Substitutions in a nanobody directed at a bacterial anti-sigma factor antagonist

Target, a bacterial anti-sigma factor antagonist: MANISEDFRKLINGLVDQGRTRLVIDMGKTEFMDSSGLGALVSRIAATRANHGDVRLAAPSPQILNLLQITHLDKVFKCFDHVDSAVKSFES

Starting nanobody, numbered sequentially along the chain: QVKLEESGGGLVQAGGSLRLSCAASGSTSSIFLIGWFRQAPGKEREFVADIFWPGDQPYYADSVKGRFTIYRDNYKNTVYLQMNSLKPEDTAVYYCNALDVETAEFYWGQGTQVTVSS

Backbone model:
């Protein structure tokens, strides 16, 4: 069980900086996320949507879904039960 | 509706400083993120920095970390970008953006030109 880490934040920022604008984040091993992790994800949504992309979440736990709701970010993130579904959501 | 107005751009010599301002007006109670992107001619918009509520957490692109500082003034609904040690490669139109978490919409300002001469 893991939180969103500094290494994960650097990876996501690196992918966007390399011009990758359609990202799927596998949350399957993530039990908790603090405000720093949320801020990093929201910042990446801004970057990707500015270039016709998005950041989409796969397999968020009930705890993560509740976190999105209490922080009012449930309308901002598109969430999927499985990585395959999230990946397919970018296909037209 | 939210409107964003950027100011503070201009011409500056390499090594100099500028402070950009982004003033938000309208229905701003649901704005949880305000930040800055920049765009040089012929390039895609590049993330520079933003500040996220709650937690008041700033984030910076690696290319500006240590040189730029983002902060906000709650009383003025304004976010500032202090840009120090400017380089010619910082030359771009700088755009403010904001996220409204109730509508899931991103709003963009009109842009302010920053030109760093060698």
């Amino acid at each position: 069980m893991a939180n969103i880490s500094e290494d994960f934040r650097k990876l996501i920022n690196g992918l966007v900086d390399q011009g990758r604008t359609r990202l799927v984040i596998d949350m399957g091993k993530t039990e908790f996320m603090d405000s720093s992790g949320l801020g990093a994800l929201v910042s990446r949504i801004a970057a990707t949507r500015a270039n016709h992309g998005d950041v989409r979440l796969a397999a968020p736990s009930p705890q993560i879904l509740n976190l999105l709701q209490i922080t009012h970010l449930d309308k901002v993130f598109k969430c999927f039960d499985h990585v395959d579904s999230a990946v397919k959501s970018f296909e037209s | 509706q939210v409107k964003l107005e950027e100011s503070g751009g201009g011409l500056v010599q390499a090594g100099g400083s500028l402070r950009l301002s982004c003033a938000a007006s309208g229905s701003t109670s649901s704005i949880f993120l305000i930040g800055w992107f920049r765009q040089a001619p012929g390039k895609e918009r590049e993330f520079v920095a933003d500040i996220f509520w709650p937690g008041d957490q700033p984030y910076y692109a690696d290319s500006v970390k240590g040189r730029f500082t983002i902060y906000r003034d709650n009383y003025k609904n304004t976010v500032y970008l202090q840009m120090n040690s400017l380089k010619p490669e910082d030359t771009a139109v700088y755009y403010c953006n904001a996220l409204d978490v109730e509508t899931a919409e991103f709003y963009w300002g009109q842009g302010t030109q920053v030109t760093v001469s060698s």

All structures and binding effects described here are inferred by computation, and none has been measured.

Engineered into the starting design, V101D loosens predicted binding. The binder's Val101, in CDR3, rests against target His72, Leu73 and Val76, whereas the aspartate variant cannot be placed reliably on the target. This largely nonpolar patch probably offers little compensation for stripping water from a carboxylate.

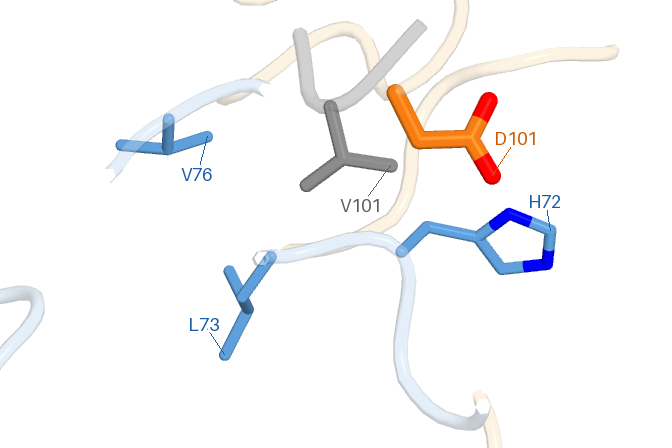
V101D beside target His72, Leu73 and Val76, with the old side chain gray, the new one orange and target residues blue. Here and below, any dashes link polar atoms that lie close in one sampled model; some don't hold up in repeat predictions, and the text doesn't count them.

Consider E102S, which is expected to leave binding about the same. The binder's Glu102 forms a salt bridge with target Lys75, which serine only grazes. The bridge apparently contributes little, and the starting design is retained.

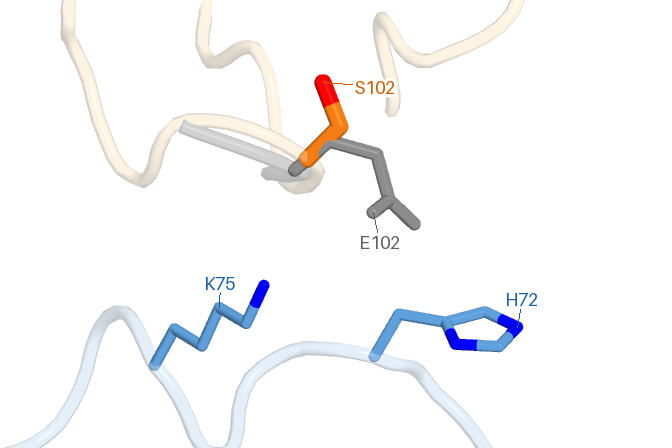
E102S with target His72 and Lys75.

With F52I installed, the nanobody is predicted to bind better. In CDR2, phenylalanine meets target Leu38, Gly39 and Val42, while isoleucine keeps only Gly39. The pose shifts, breaking the Lys75 salt bridge but bringing binder Phe32 against target Val42 and Leu73. The smaller side chain may let its neighbors settle more closely. F52I is carried forward.

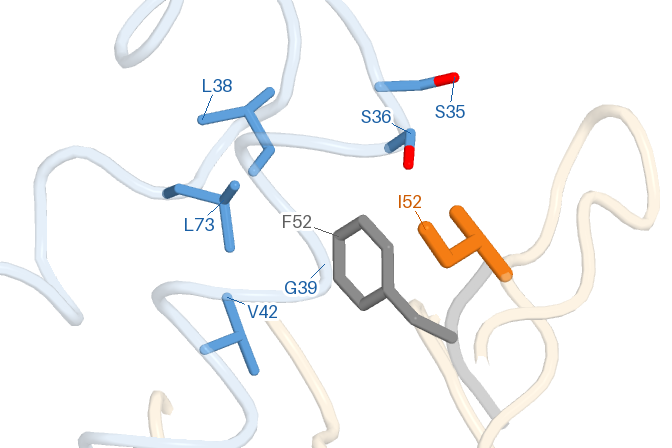
F52I with target Ser35, Ser36, Leu38, Gly39, Val42 and Leu73.

For Q57P, the predicted outcome is a loss of affinity. The binder's Gln57 only brushes target Ser36, and proline makes no lasting contact. Binder Phe32 also leaves target Leu73, so proline may act by constraining CDR2 and disturbing the fit nearby.

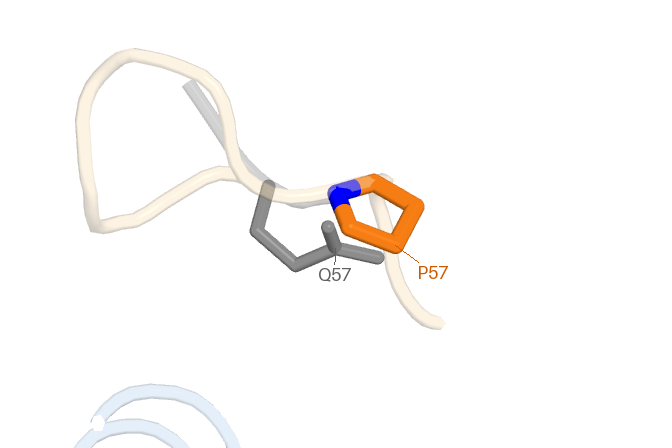
Q57P, with the old binder laid onto the new pose.

Once D56G+V101T is in the sequence, computed affinity is essentially unchanged. Binder position 56 has no steady contact before or after. Threonine, shaped like valine and uncharged, keeps target His72 but loses Leu73. The pair is not adopted.

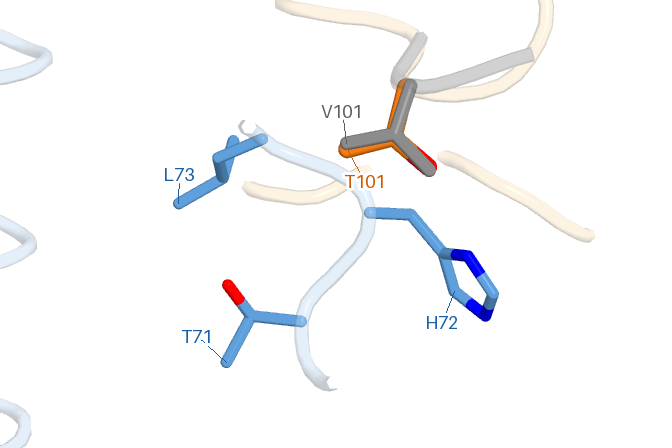
V101T with target Thr71, His72 and Leu73.

Introduced into the best design so far, Q57P+E102S weakens modelled binding. Binder Ser102 gains a backbone hydrogen bond to target Lys75, but Pro57 loses the light touch on target Ser36, and binder Phe32 leaves target Val42 and Leu73. The result resembles that of Q57P alone.

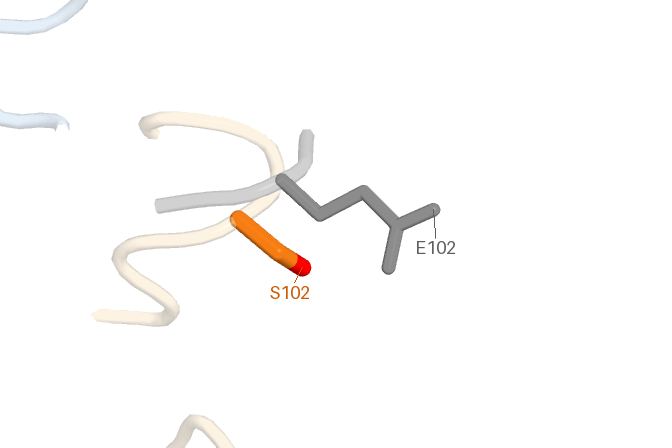
E102S in the Q57P+E102S variant.

Consider L33A, which is predicted to improve binding greatly. Leucine in CDR1 presses against target Val42, which alanine scarcely reaches. Although binder Asp50 loses its hydrogen bond to target Ser43, binder Ile52 and Gln57 reach target Leu38 and Ser35, respectively, and framework Glu44 pairs with target Arg20. Removing bulk plausibly allows better seating against the target helix. L33A is kept.

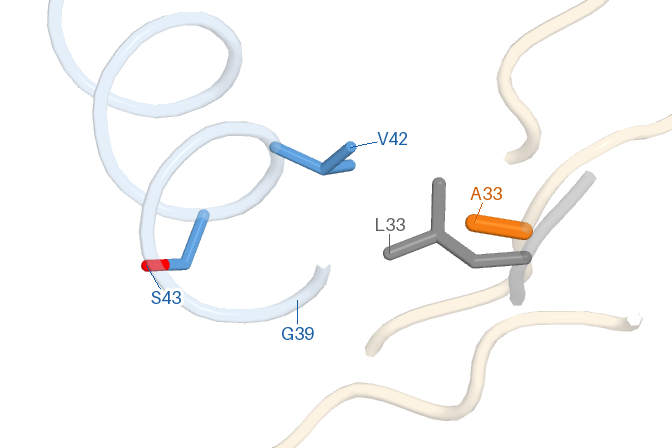
L33A with target Gly39, Val42 and Ser43.

With P54S+E102S installed, the design is expected to be a better binder. Neither serine holds a steady contact: the binder gives up the faint touch of Pro54 on target Ser35 and the re-formed salt bridge from Glu102 to target Lys75. Elsewhere, binder Phe32 gains target Leu38 and binder Tyr59 gains target Ser36. The benefit may be indirect and cannot be assigned to either substitution. Both are carried forward.

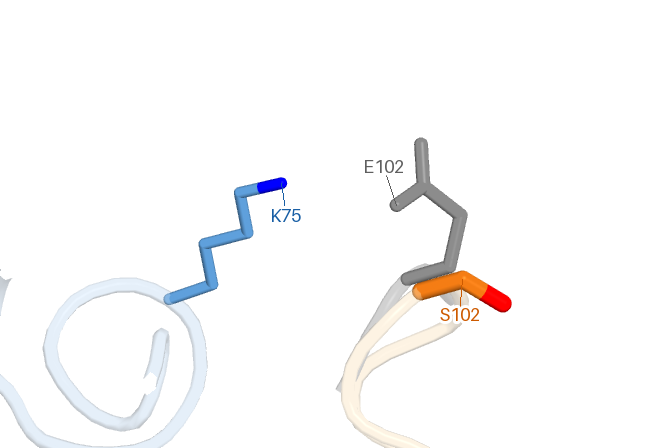
E102S with target Lys75.

For D56G+Q57P, the prediction is a large loss of affinity. Binder position 56 still skims target Ser35, and Pro57 retains the backbone hydrogen bond that Gln57 now makes there. However, the contact with target Ser36 disappears, as does the backbone hydrogen bond between binder Ala104 and target Arg49.

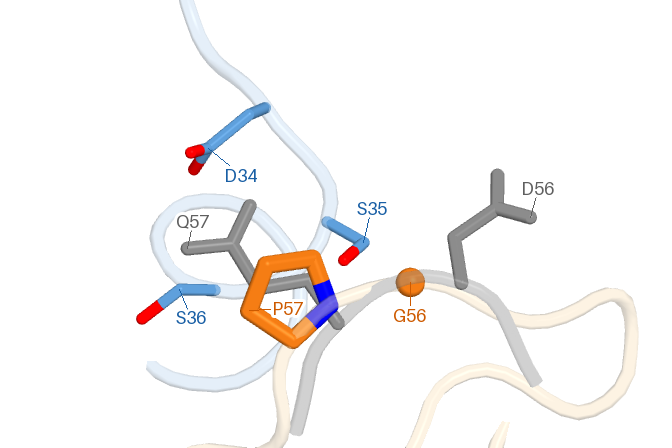
D56G+Q57P with target Asp34, Ser35 and Ser36.

Once Q57P alone is in the sequence, predicted affinity is much lower. The binder loses both the hydrogen bond to target Ser35 and the contact with Ser36, and its Phe32 withdraws from target Leu38 and Thr71. Proline is thus costly by itself, probably because it restricts the loop and cannot replace glutamine against Ser36.

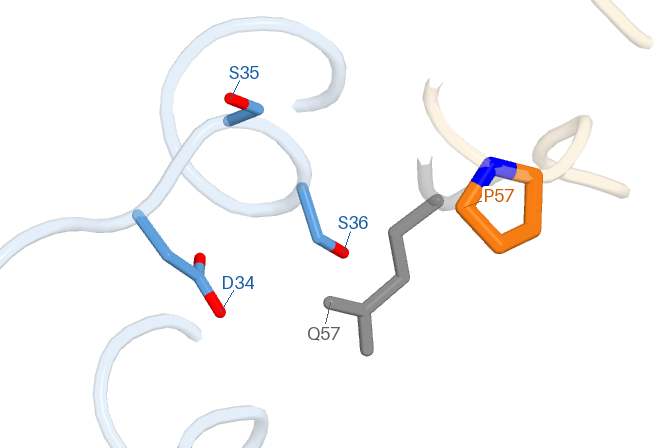
Q57P with target Asp34, Ser35 and Ser36.

Built into the best design so far, Q57P+V101T greatly loosens computed binding. Binder Thr101 keeps valine's contact with target His72, but Pro57 lets go of target Ser35 and Ser36. The pose shifts, and binder Glu44 parts from target Arg20. Proline alone could account for a decline this large.

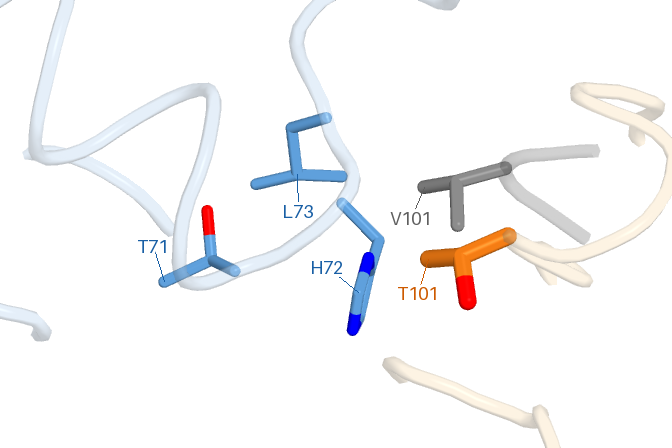
V101T with target Thr71, His72 and Leu73.

Consider D50Q+I52M, which is expected to worsen binding sharply. Binder Asp50 sits against target Gly39, and binder Ile52 against target Ser35 and Leu38; their replacements make only glancing contacts. Longer, more flexible side chains may fit poorly so near the helix backbone, although their separate effects are unknown.

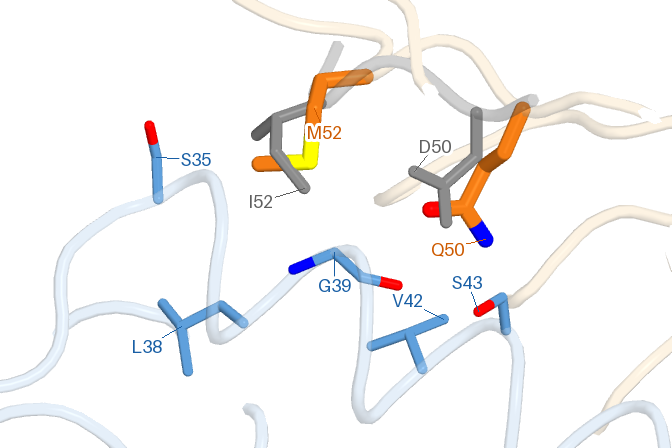
D50Q+I52M with target Ser35, Leu38, Gly39, Val42 and Ser43.

With I52R installed, the nanobody is predicted to be a far poorer binder. Arginine hydrogen-bonds to the side chain and backbone of target Ser35 but abandons Leu38, and the binder's Glu44 loses its salt bridge with target Arg20. The new polar bonds seem a poor exchange for compact nonpolar contact.

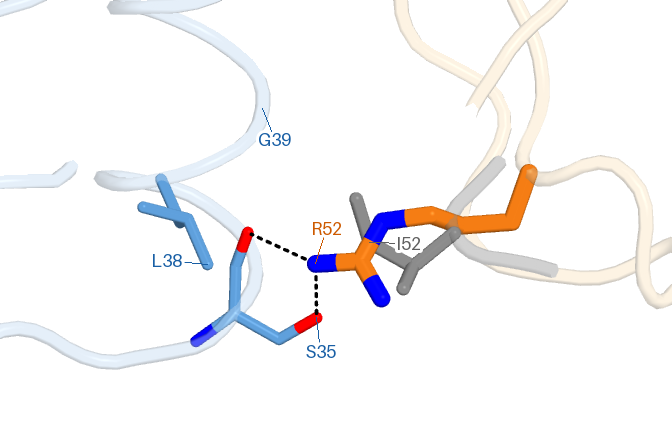
I52R with target Ser35, Leu38 and Gly39.

For D56G, the computed outcome is a steep loss of affinity. The binder's Asp56 only grazes target Ser35, so losing that contact hardly explains the result. Binder Tyr59 also releases target Ser5, suggesting that glycine unsettles the loop. Its earlier tolerance alongside V101T indicates that the effect depends on the surrounding sequence.

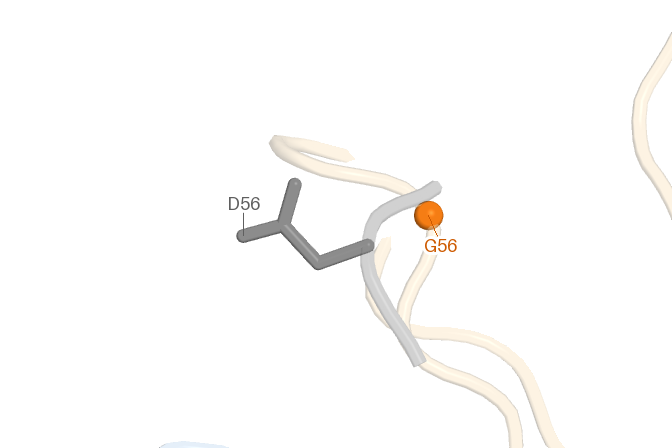
D56G, with the old binder laid onto the new pose.

Once F32I+L99Q is in the sequence, expected affinity is far lower. Binder Phe32 spans target Leu38, Val42, Thr71 and Leu73, while binder Leu99 covers target Val42 and Val76. The variant has no dependable pose. Shrinking one side chain and making the other polar probably undermines this hydrophobic center, but the trial does not separate the two.

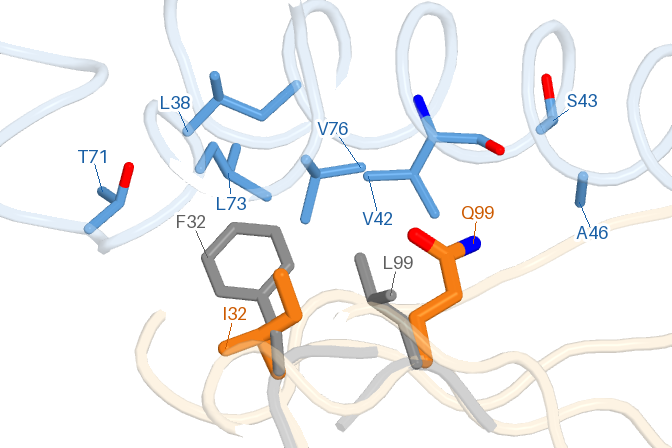
F32I+L99Q laid onto the earlier pose, with target Leu38, Val42, Thr71, Leu73 and Val76 among the residues drawn.

Engineered into the best design so far, P58S greatly weakens predicted binding. Proline and serine alike only brush target Ser36, yet binder Ile52 loses target Ser35 and Leu38. Pro58 may therefore matter by holding CDR2 in shape.

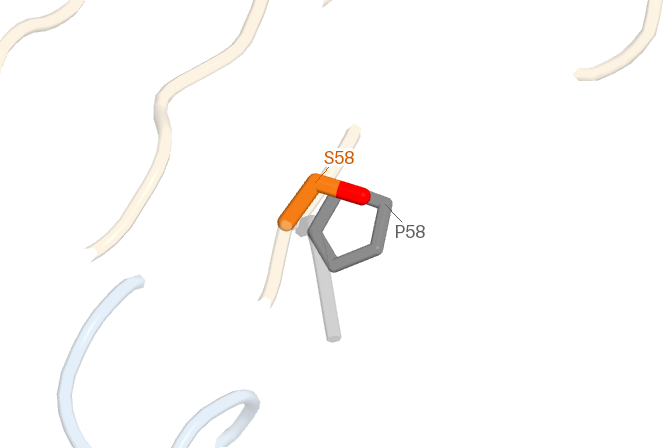
P58S in the binder.

Consider D56Y+Y59N, which is modelled to bind much more weakly. Binder Tyr59 hydrogen-bonds to target Ser5 and lies across Phe8, Ser36, Gly39 and Ala40. Asparagine retains only faint contacts, and binder Tyr56 finds no steady partner. Loss of the broad ring at position 59 is a plausible cause, though position 56 is also sensitive.

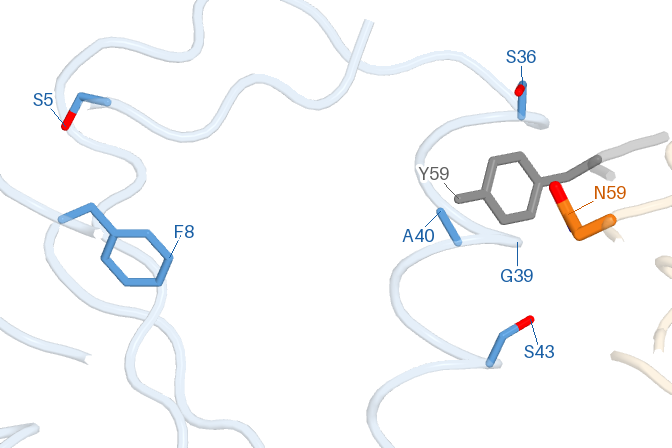
Y59N with target Ser5, Phe8, Ser36, Gly39, Ala40 and Ser43.

With I52P installed, the design is expected to be a greatly inferior binder. Proline loses isoleucine's contacts with target Ser35 and Leu38, the pose shifts, and binder Phe32 leaves target Thr71. Nonpolar character alone appears insufficient without the right reach and backbone geometry.

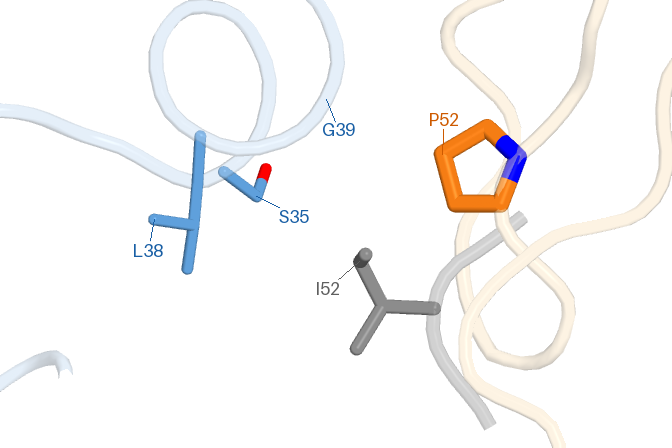
I52P with target Ser35, Leu38 and Gly39.

The best design overall carries L33A+F52I+P54S+E102S. It is predicted to bind far better than the starting nanobody, and its interface is modelled with confidence.

Final sequence: QVKLEESGGGLVQAGGSLRLSCAASGSTSSIFAIGWFRQAPGKEREFVADIIWSGDQPYYADSVKGRFTIYRDNYKNTVYLQMNSLKPEDTAVYYCNALDVSTAEFYWGQGTQVTVSS

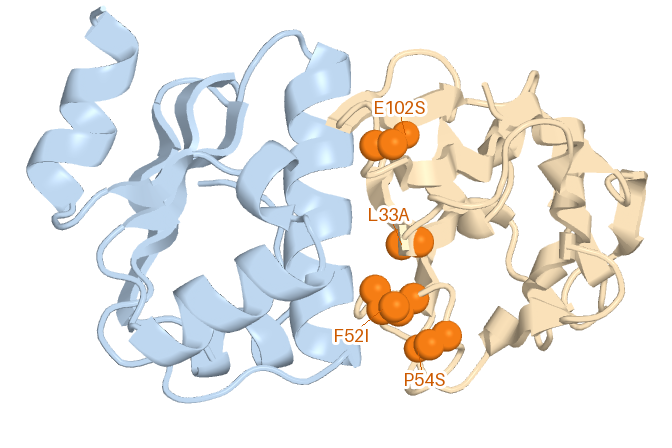
The final complex, with the target pale blue, the binder pale orange and side chains that differ from the start shown as orange spheres.

The predictions favor a binder that covers the target's Leu38, Val42, Leu73 and Val76 with hydrophobic side chains, here the aromatic Phe32 and aliphatic Leu99, with Phe106 extending over target Ile45 and Ala46. Close to the target helix containing Gly39, they favor modest bulk: alanine at binder position 33 and compact, branched isoleucine at 52. Binder Gln57 meets target Ser35 and Ser36, and the ring of binder Tyr59 bridges target Ser5, Phe8 and Ala40. Framework Glu44 and Lys65 form salt bridges with target Arg20 and Asp7, respectively, though neither is tested by substitution. A salt bridge to target Lys75 appears dispensable.

The predictions disfavor aspartate at binder position 101, where an uncharged side chain suits target His72, and phenylalanine, arginine or proline at 52. They also disfavor proline at 57 and, in the final sequence, glycine at 56 or serine at 58. This stretch of CDR2 appears to need its backbone shape preserved, even where its side chains scarcely meet the target.